Design review of a minibinder against an enterococcal toxin 50 domain

The target is the Bacterial toxin 50 domain-containing protein from Enterococcus.

Target sequence: MANLGIGKDILDKINDVTVWQANKRVKEIKDSKEKLPQQGLVTGGVEGAPPVDAGKQGKHQEGHRNNEQSLEDKSTWIDGENGVRETQEAWEKGRWAENREGTVKEYDTGRVIGSDGVTTEIKVHIDGKGNIHGCPKIPPKEE

Starting binder sequence: MSYKEIIEMIIEAVKNAQKILNKAEAMVEKSDDIDEDEKDKIVDYIVDILDRLDNIKDRLKLMIQ

Structure prediction before any mutation:
């Protein structure tokens, strides 16, 4: 029966497509203040961390078009930083947020990372495609 | 009913709303009838609501600590 050879060829093609998709363009961001592209995937070079969705991450970067077009004030990273590396580190080190297990992690860096000059904690989301984005988690305030 | 018990009941209602929205998000992600750009938009709305509910939950917990 010739079907065994055809089955192997199909499996090899599926594997090749999967590897090609995994190697889709992910732009490495080495400058913490580089303005992110409006879309696409980026990495801060954290080994093993998922890629970061640049468009969603850009909502939290001062001066980025997506931040300027937001309907609400979004938390932003200190000093105009893009937060890509910090987001990846927070995903790797963080813990699942209560009642958000599987989709949101939180990580307290112990240092100021927010443009408000006080926020130290990062909130990171993962989407259904396995891409992440993050922002400073503004602590609750007394009213 | 005490003040603390009322606030705890509200927190529990928020947690329940989040569970429903987590399920809705999963259903959107699994759908074959929604294109990827539209999925991204709908999921963003759901995630935004979930994030706002987290913030409310944190404020309520602060009120009874």
């Amino acid at each position: 029966m010739a079907n065994l050879g055809i089955g192997k060829d199909i499996l090899d093609k599926i594997n090749d497509v999967t590897v090609w998709q995994a190697n889709k363009r992910v732009k490495e961001i080495k400058d913490s203040k580089e303005k992110l592209p409006q879309q696409g995937l980026v990495t801060g070079g954290v080994e093993g961390a998922p890629p970061v969705d640049a468009g969603k991450q850009g909502k939290h970067q001062e001066g980025h078009r997506n931040n300027e077009q937001s309907l609400e004030d979004k938390s932003t990273w200190i000093d105009g930083e893009n937060g890509v590396r910090e987001t990846q580190e927070a995903w790797e080190k963080g813990r699942w947020a209560e009642n958000r297990e599987g989709t949101v992690k939180e990580y307290d860096t112990g240092r100021v990372i927010g443009s408000d000059g006080v926020t130290t904690e990062i909130k990171v989301h993962i989407d259904g495609k396995g891409n992440i984005h993050g922002c400073p988690k503004i602590p609750p305030k007394e009213e | 009913m005490s003040y603390k018990e009322i606030i705890e009941m509200i927190i529990e209602a928020v947690k329940n709303a989040q569970k429903i929205l987590n399920k809705a998000e999963a259903m959107v992600e699994k759908s074959d009838d929604i294109d990827e750009d539209e999925k991204d938009k709908i999921v963003d709305y759901i995630v935004d609501i979930l994030d706002r509910l987290d913030n409310i939950k944190d404020r309520l917990k602060l009120m009874i600590q």

All structures and effects on binding described here come from computation, not experiment.

Round 1 gives the binder threonine in place of Lys15, histidine in place of Glu25 and glutamine in place of Asp54, and is predicted to be deleterious. No reliable pose emerges. In the parent sequence, Lys15 forms a salt bridge with the target's Glu98, and Asp54 with its Arg100 and Lys123. Neutral side chains cannot reproduce those pairings.

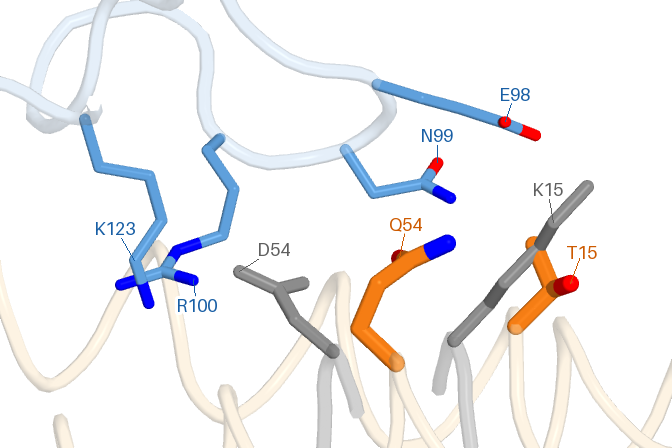
Binder replacements Thr15 and Gln54 near target Glu98, Asn99, Arg100 and Lys123, with old side chains gray, new ones orange and target residues blue. The close-ups each come from a single predicted structure, whose polar contacts are dashed; some don't hold up in repeat predictions, and the text doesn't count them.

Round 2 tries isoleucine in place of Glu29 and proline in place of Lys57, and the modelled interface deteriorates sharply, leaving the binder's placement uncertain. Isoleucine cannot keep Glu29's hydrogen bond to the backbone of target Gly128, and proline may distort the binder's second helix.

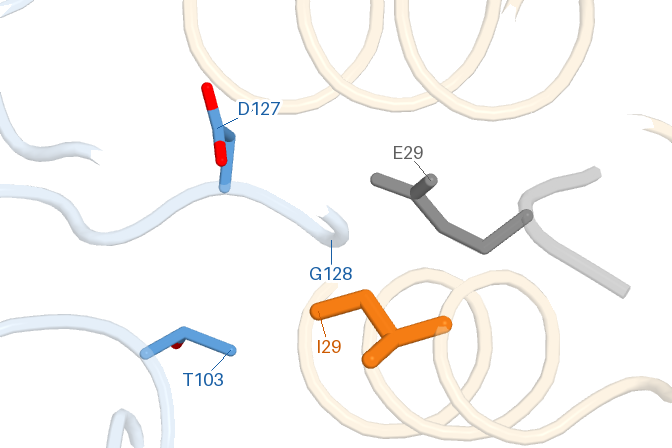
Isoleucine in place of Glu29, with target Thr103, Asp127 and Gly128.

Glutamine in place of both Asp40 and Asp51, in round 3, is expected to hurt greatly. There is no dependable pose. Asp40 only grazes the target, whereas Asp51 pairs with its Arg100 and Lys123 and hydrogen-bonds to its His125, making that charge the likelier loss.

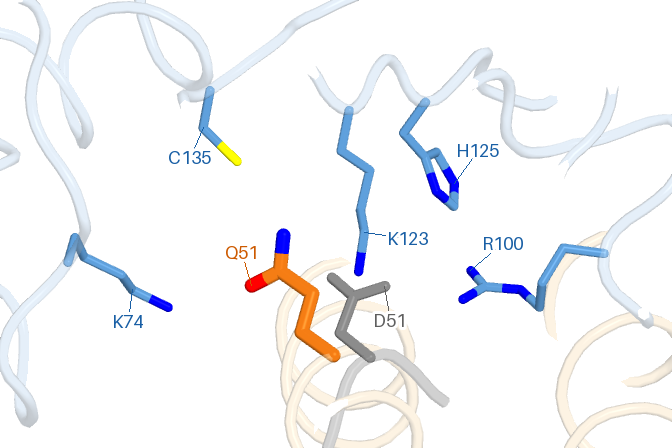
Glutamine in place of Asp51, with target Arg100, Lys123 and His125.

Round 4 combines lysine in place of Glu25, tyrosine in place of Glu29 and arginine in place of Lys61, and the modelled interface improves greatly. Lys25 hydrogen-bonds to target Thr103, which the glutamate only brushed. Tyr29 gives up the bond to target Gly128, and Arg61 keeps the salt bridge to target Glu98. Binder Lys57 now also pairs with Glu98, and binder Asn22 rests against target Glu101. The credit cannot be divided, and all three replacements enter the parent sequence.

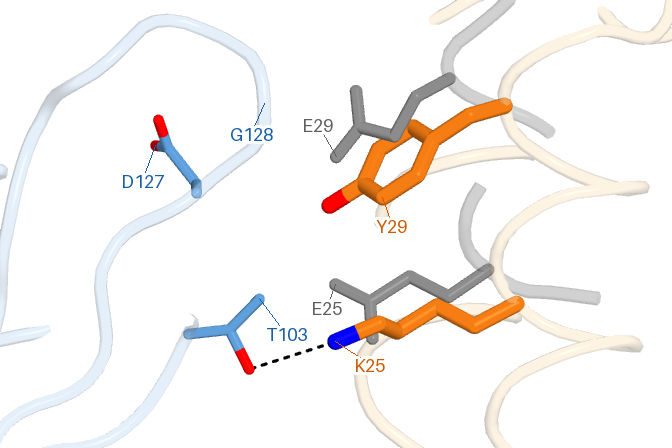
Binder replacements Lys25 and Tyr29, with target Thr103, Asp127 and Gly128.

In round 5, arginine in place of Lys19, phenylalanine in place of Leu50 and leucine in place of Asp54 are predicted to be strongly deleterious. The binder finds no settled position. Leucine cannot supply Asp54's salt bridges, and phenylalanine may be too bulky where Leu50 lies against target Arg100.

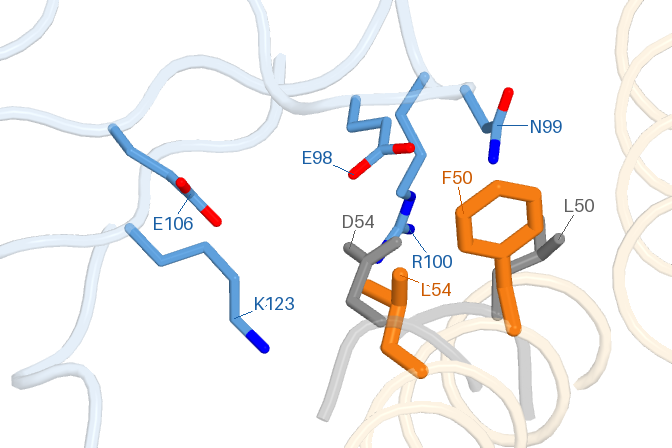
Binder replacements Phe50 and Leu54, with target Arg100, Glu106 and Lys123.

Round 6 puts asparagine in place of Asp51, Asp54 and Arg61, which is expected to hurt badly. No trustworthy pose results. Asparagine retains aspartate's shape but not its charge, and together these replacements remove their positions' salt bridges to target Arg100, Lys123 and Glu98.

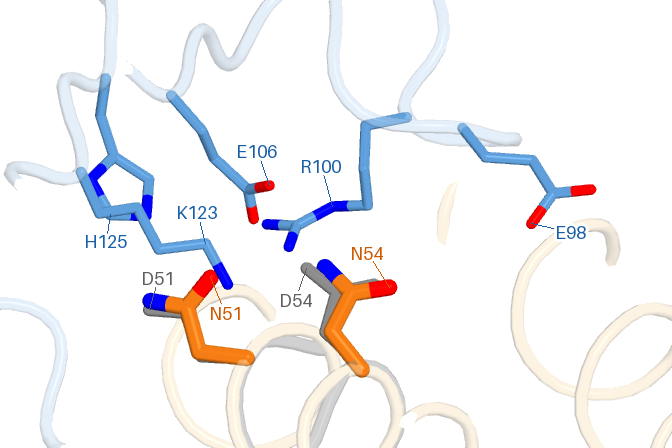
Binder replacements Asn51 and Asn54, laid onto the earlier design's pose, with target Arg100, Lys123 and His125.

With tyrosine in place of Lys19 and Val47 and threonine in place of Lys25, round 7 sees the modelled interface deteriorate severely. The pose is unresolved. Threonine may be too short to reach target Thr103, and a ring at position 47 may crowd target Arg100 and His125, which valine only skims.

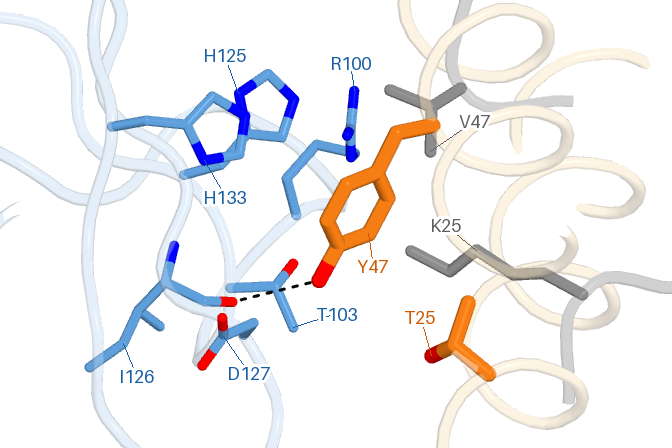
Binder replacements Tyr47 and Thr25, with target Arg100, Thr103 and His125.

Round 8 introduces asparagine in place of Lys19, leucine in place of Ile34 and tyrosine in place of Asn55, and is expected to help. Asn19 hydrogen-bonds to target Asn99, which lysine hardly reached. Position 55, previously without a lasting contact, now lies against target Pro140 and hydrogen-bonds to the backbone of target Lys141. Aromatic rings pair well with proline, so this plausibly contributes. Leu34, in the binder's loop, stays clear of the target. All three are carried forward.

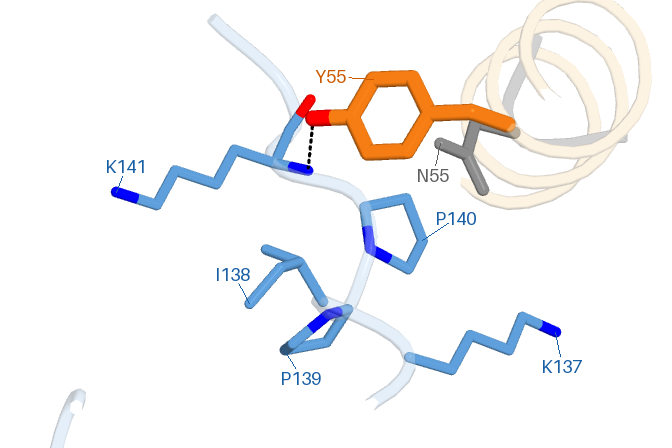
Tyrosine in place of Asn55, with target Pro139, Pro140 and Lys141.

Serine in place of Asp40, isoleucine in place of Val47 and asparagine in place of Asp51 make round 9 strongly deleterious in the prediction. No convincing pose forms. Positions 40 and 47 touch the target only lightly in the parent sequence, so suspicion again falls on neutralizing Asp51.

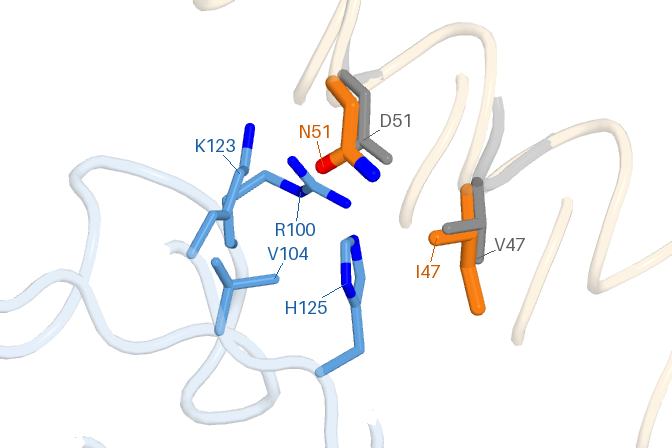
Binder replacements Asn51 and Ile47, laid onto the earlier design's pose, with target Arg100, Lys123 and His125.

Round 10 uses glutamate in place of both Tyr29 and Arg52, and the modelled interface improves. Neither glutamate holds a steady target contact, and Arg52's salt bridge to target Glu72 is lost, although binder Arg59 now leans on target Pro140. These contacts do not readily explain the gain. Both replacements join the parent sequence.

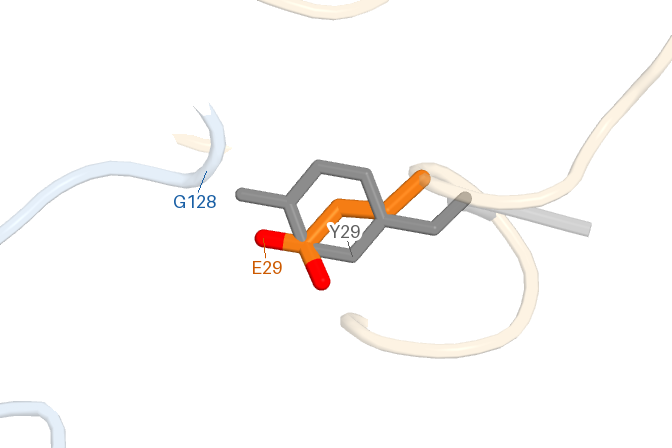
Glutamate in place of Tyr29, with target Gly128.

In round 11, leucine in place of Ile10 and methionine in place of Gln18 are expected to hurt. Position 10 remains out of contact. Met18 lies against target Asn99 but gives up glutamine's hydrogen bond. Binder Leu50 also leaves target Arg100, and Asp54 loses its salt bridges, suggesting that the disturbance spreads to the second helix.

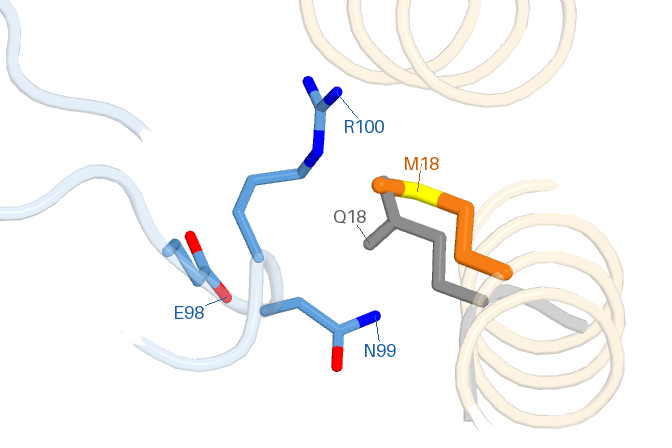
Methionine in place of Gln18, with target Glu98, Asn99 and Arg100.

Round 12, with aspartate in place of Asn19 and tyrosine in place of Arg59, is predicted to be deleterious. Both preserve their contacts, with target Asn99 and Pro140 respectively. However, binder Asn22 loses its hold on the target's Asn99 backbone and Glu101, perhaps because an added acid sits poorly beside this glutamate-bearing loop.

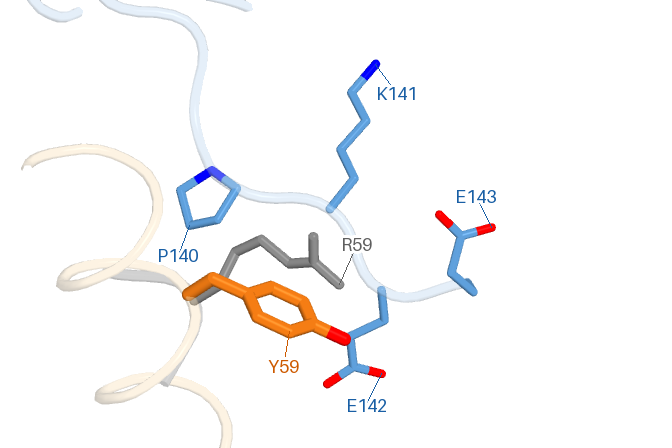
Tyrosine in place of Arg59, with target Pro140, Lys141, Glu142 and Glu143.

Round 13 brings arginine in place of Lys15, glutamate in place of Asp51 and leucine in place of Lys57, and the modelled interface deteriorates greatly. The pose cannot be trusted. Leucine forfeits a salt bridge to target Glu98. Glutamate keeps the charge at position 51 but may be too long to fit among target Arg100, Lys123 and His125.

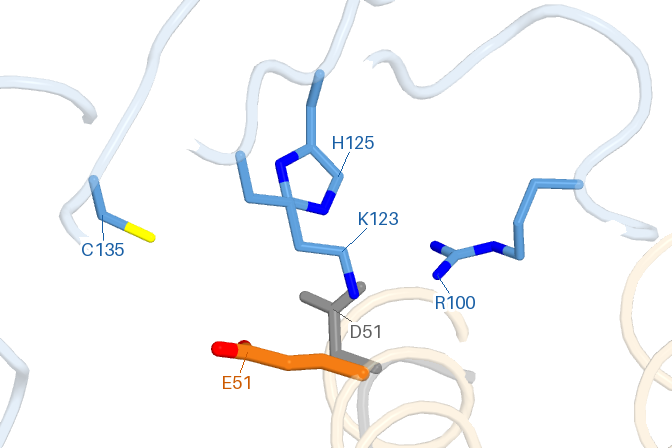
Glutamate in place of Asp51, laid onto the earlier design's pose, with target Arg100, Lys123 and His125.

Glutamine in place of Leu50, asparagine in place of Asp51 and glutamate in place of Tyr55 are expected to hurt severely in round 14. The binder has no clear placement. The variant removes the nonpolar partner of target Arg100, the acid beside it and the ring against target Pro140, and any of these could matter.

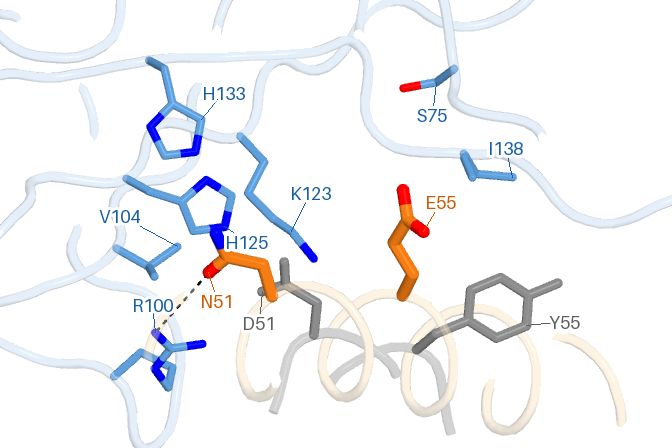
Binder replacements Asn51 and Glu55, with target Arg100, Lys123, His125 and Ile138.

Round 15 tests valine in place of Lys15, aspartate in place of Glu36 and isoleucine in place of Val47, and the modelled interface deteriorates. Ile47 gains contact with target His125, while position 36 makes none. Val15 loses lysine's salt bridge to target Glu98 and backbone hydrogen bond to target Asn99, and binder Lys57 also lets go of Glu98. Those losses probably outweigh the added packing.

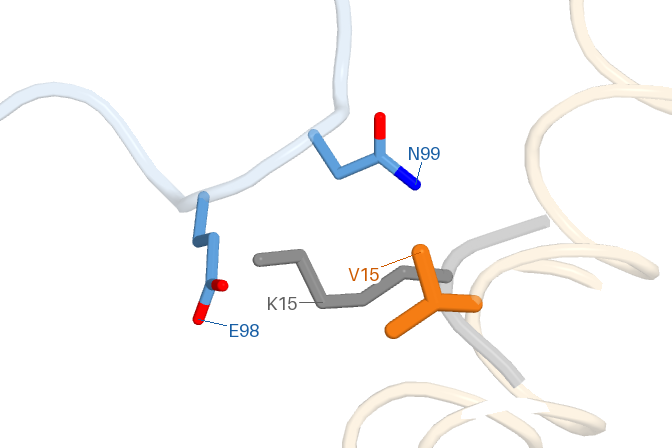
Valine in place of Lys15, with target Glu98 and Asn99.

In round 16, glycine in place of Gln18 and alanine in place of both Leu50 and Lys57 are predicted to be highly deleterious. The small residues give up contacts with target Asn99, Arg100 and Glu98, and the binder shifts. Its Lys15, Asn19 and Asn22 all lose their hydrogen bonds to Asn99. New salt bridges to target Lys59 and Lys74 apparently do not compensate.

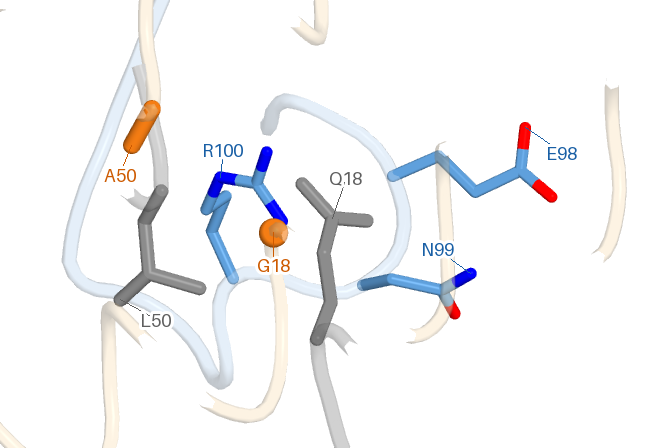
Binder replacements Gly18 and Ala50, with target Glu98, Asn99 and Arg100.

Round 17 places glutamate at Gln18, leucine at Asp54 and valine at Leu62, and is expected to hurt greatly. Glu18 keeps the bond to target Asn99 and adds a salt bridge to target Arg100, while Val62 retains leucine's contacts. Leu54 trades its salt bridges for contact with target Ala97, and binder Asn22 and Tyr55 lose hydrogen bonds. An acid at position 18 seems a poor substitute for Asp54.

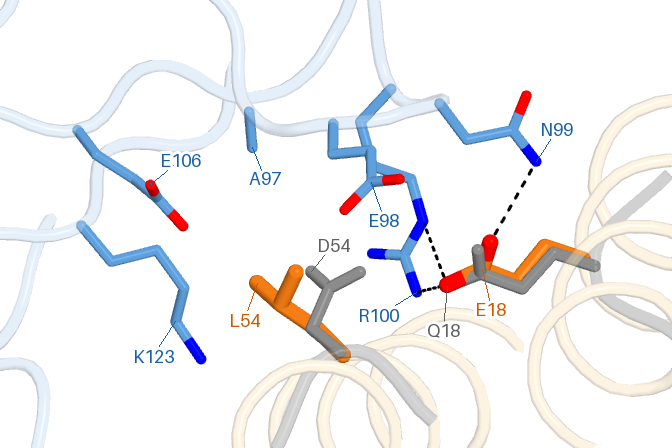
Binder replacements Glu18 and Leu54, with target Ala97, Asn99, Arg100 and Lys123.

With glutamate in place of Val47 and Tyr55 and serine in place of Asp51, the modelled interface deteriorates sharply in round 18. No credible pose remains. Serine lacks the charge to pair with target Arg100 and Lys123, and glutamate offers target Pro140 no ring.

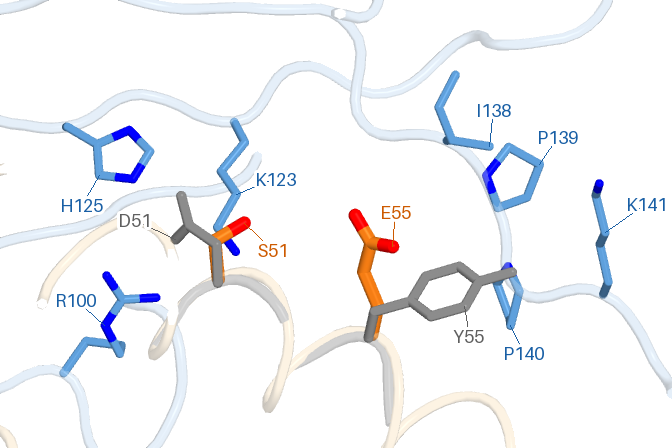
Binder replacements Ser51 and Glu55, laid onto the earlier design's pose, with target Arg100, Lys123 and Pro140.

The best design is the parent sequence from round 10, predicted to be far better than the start and modelled with a confident interface. It carries Asn19, Lys25, Leu34, Glu52, Tyr55 and Arg61.

Final binder sequence: MSYKEIIEMIIEAVKNAQNILNKAKAMVEKSDDLDEDEKDKIVDYIVDILDELDYIKDRLRLMIQ

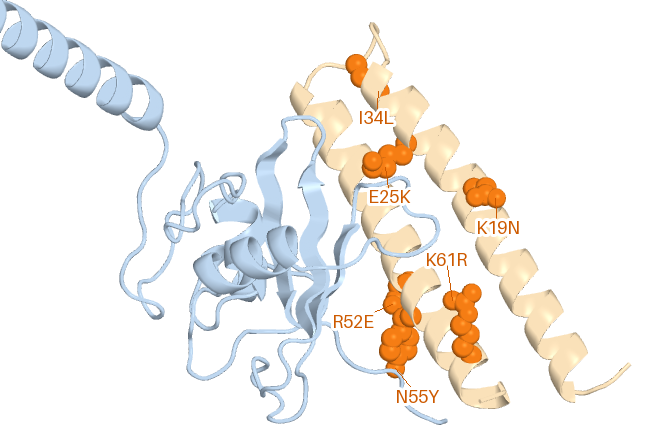
The final complex, with the target pale blue, the binder pale orange and side chains that differ from the start as orange spheres.

The predictions favor aspartates at binder positions 51 and 54, facing target Arg100 and Lys123, with Leu50 alongside. Every variant altering one of these fares worse, even with glutamate at 51, although none changes that position alone. They also favor basic side chains at binder positions 15, 57 and 61 around target Glu98, and neutral amides at 18, 19 and 22 that hydrogen-bond to target Asn99. Binder Tyr55, Asp58, Arg59 and Leu62 cover target Pro140, while binder Asp58 and Asp44 pair with target Lys137 and Lys56 respectively.

On this computed evidence, avoid neutralizing the central aspartates, putting proline in the second helix, or shrinking or acidifying the residues that meet the target's loop from Glu98 to Glu101. Large rings at binder positions 47 and 50 are also suspect, though each appears only alongside other replacements.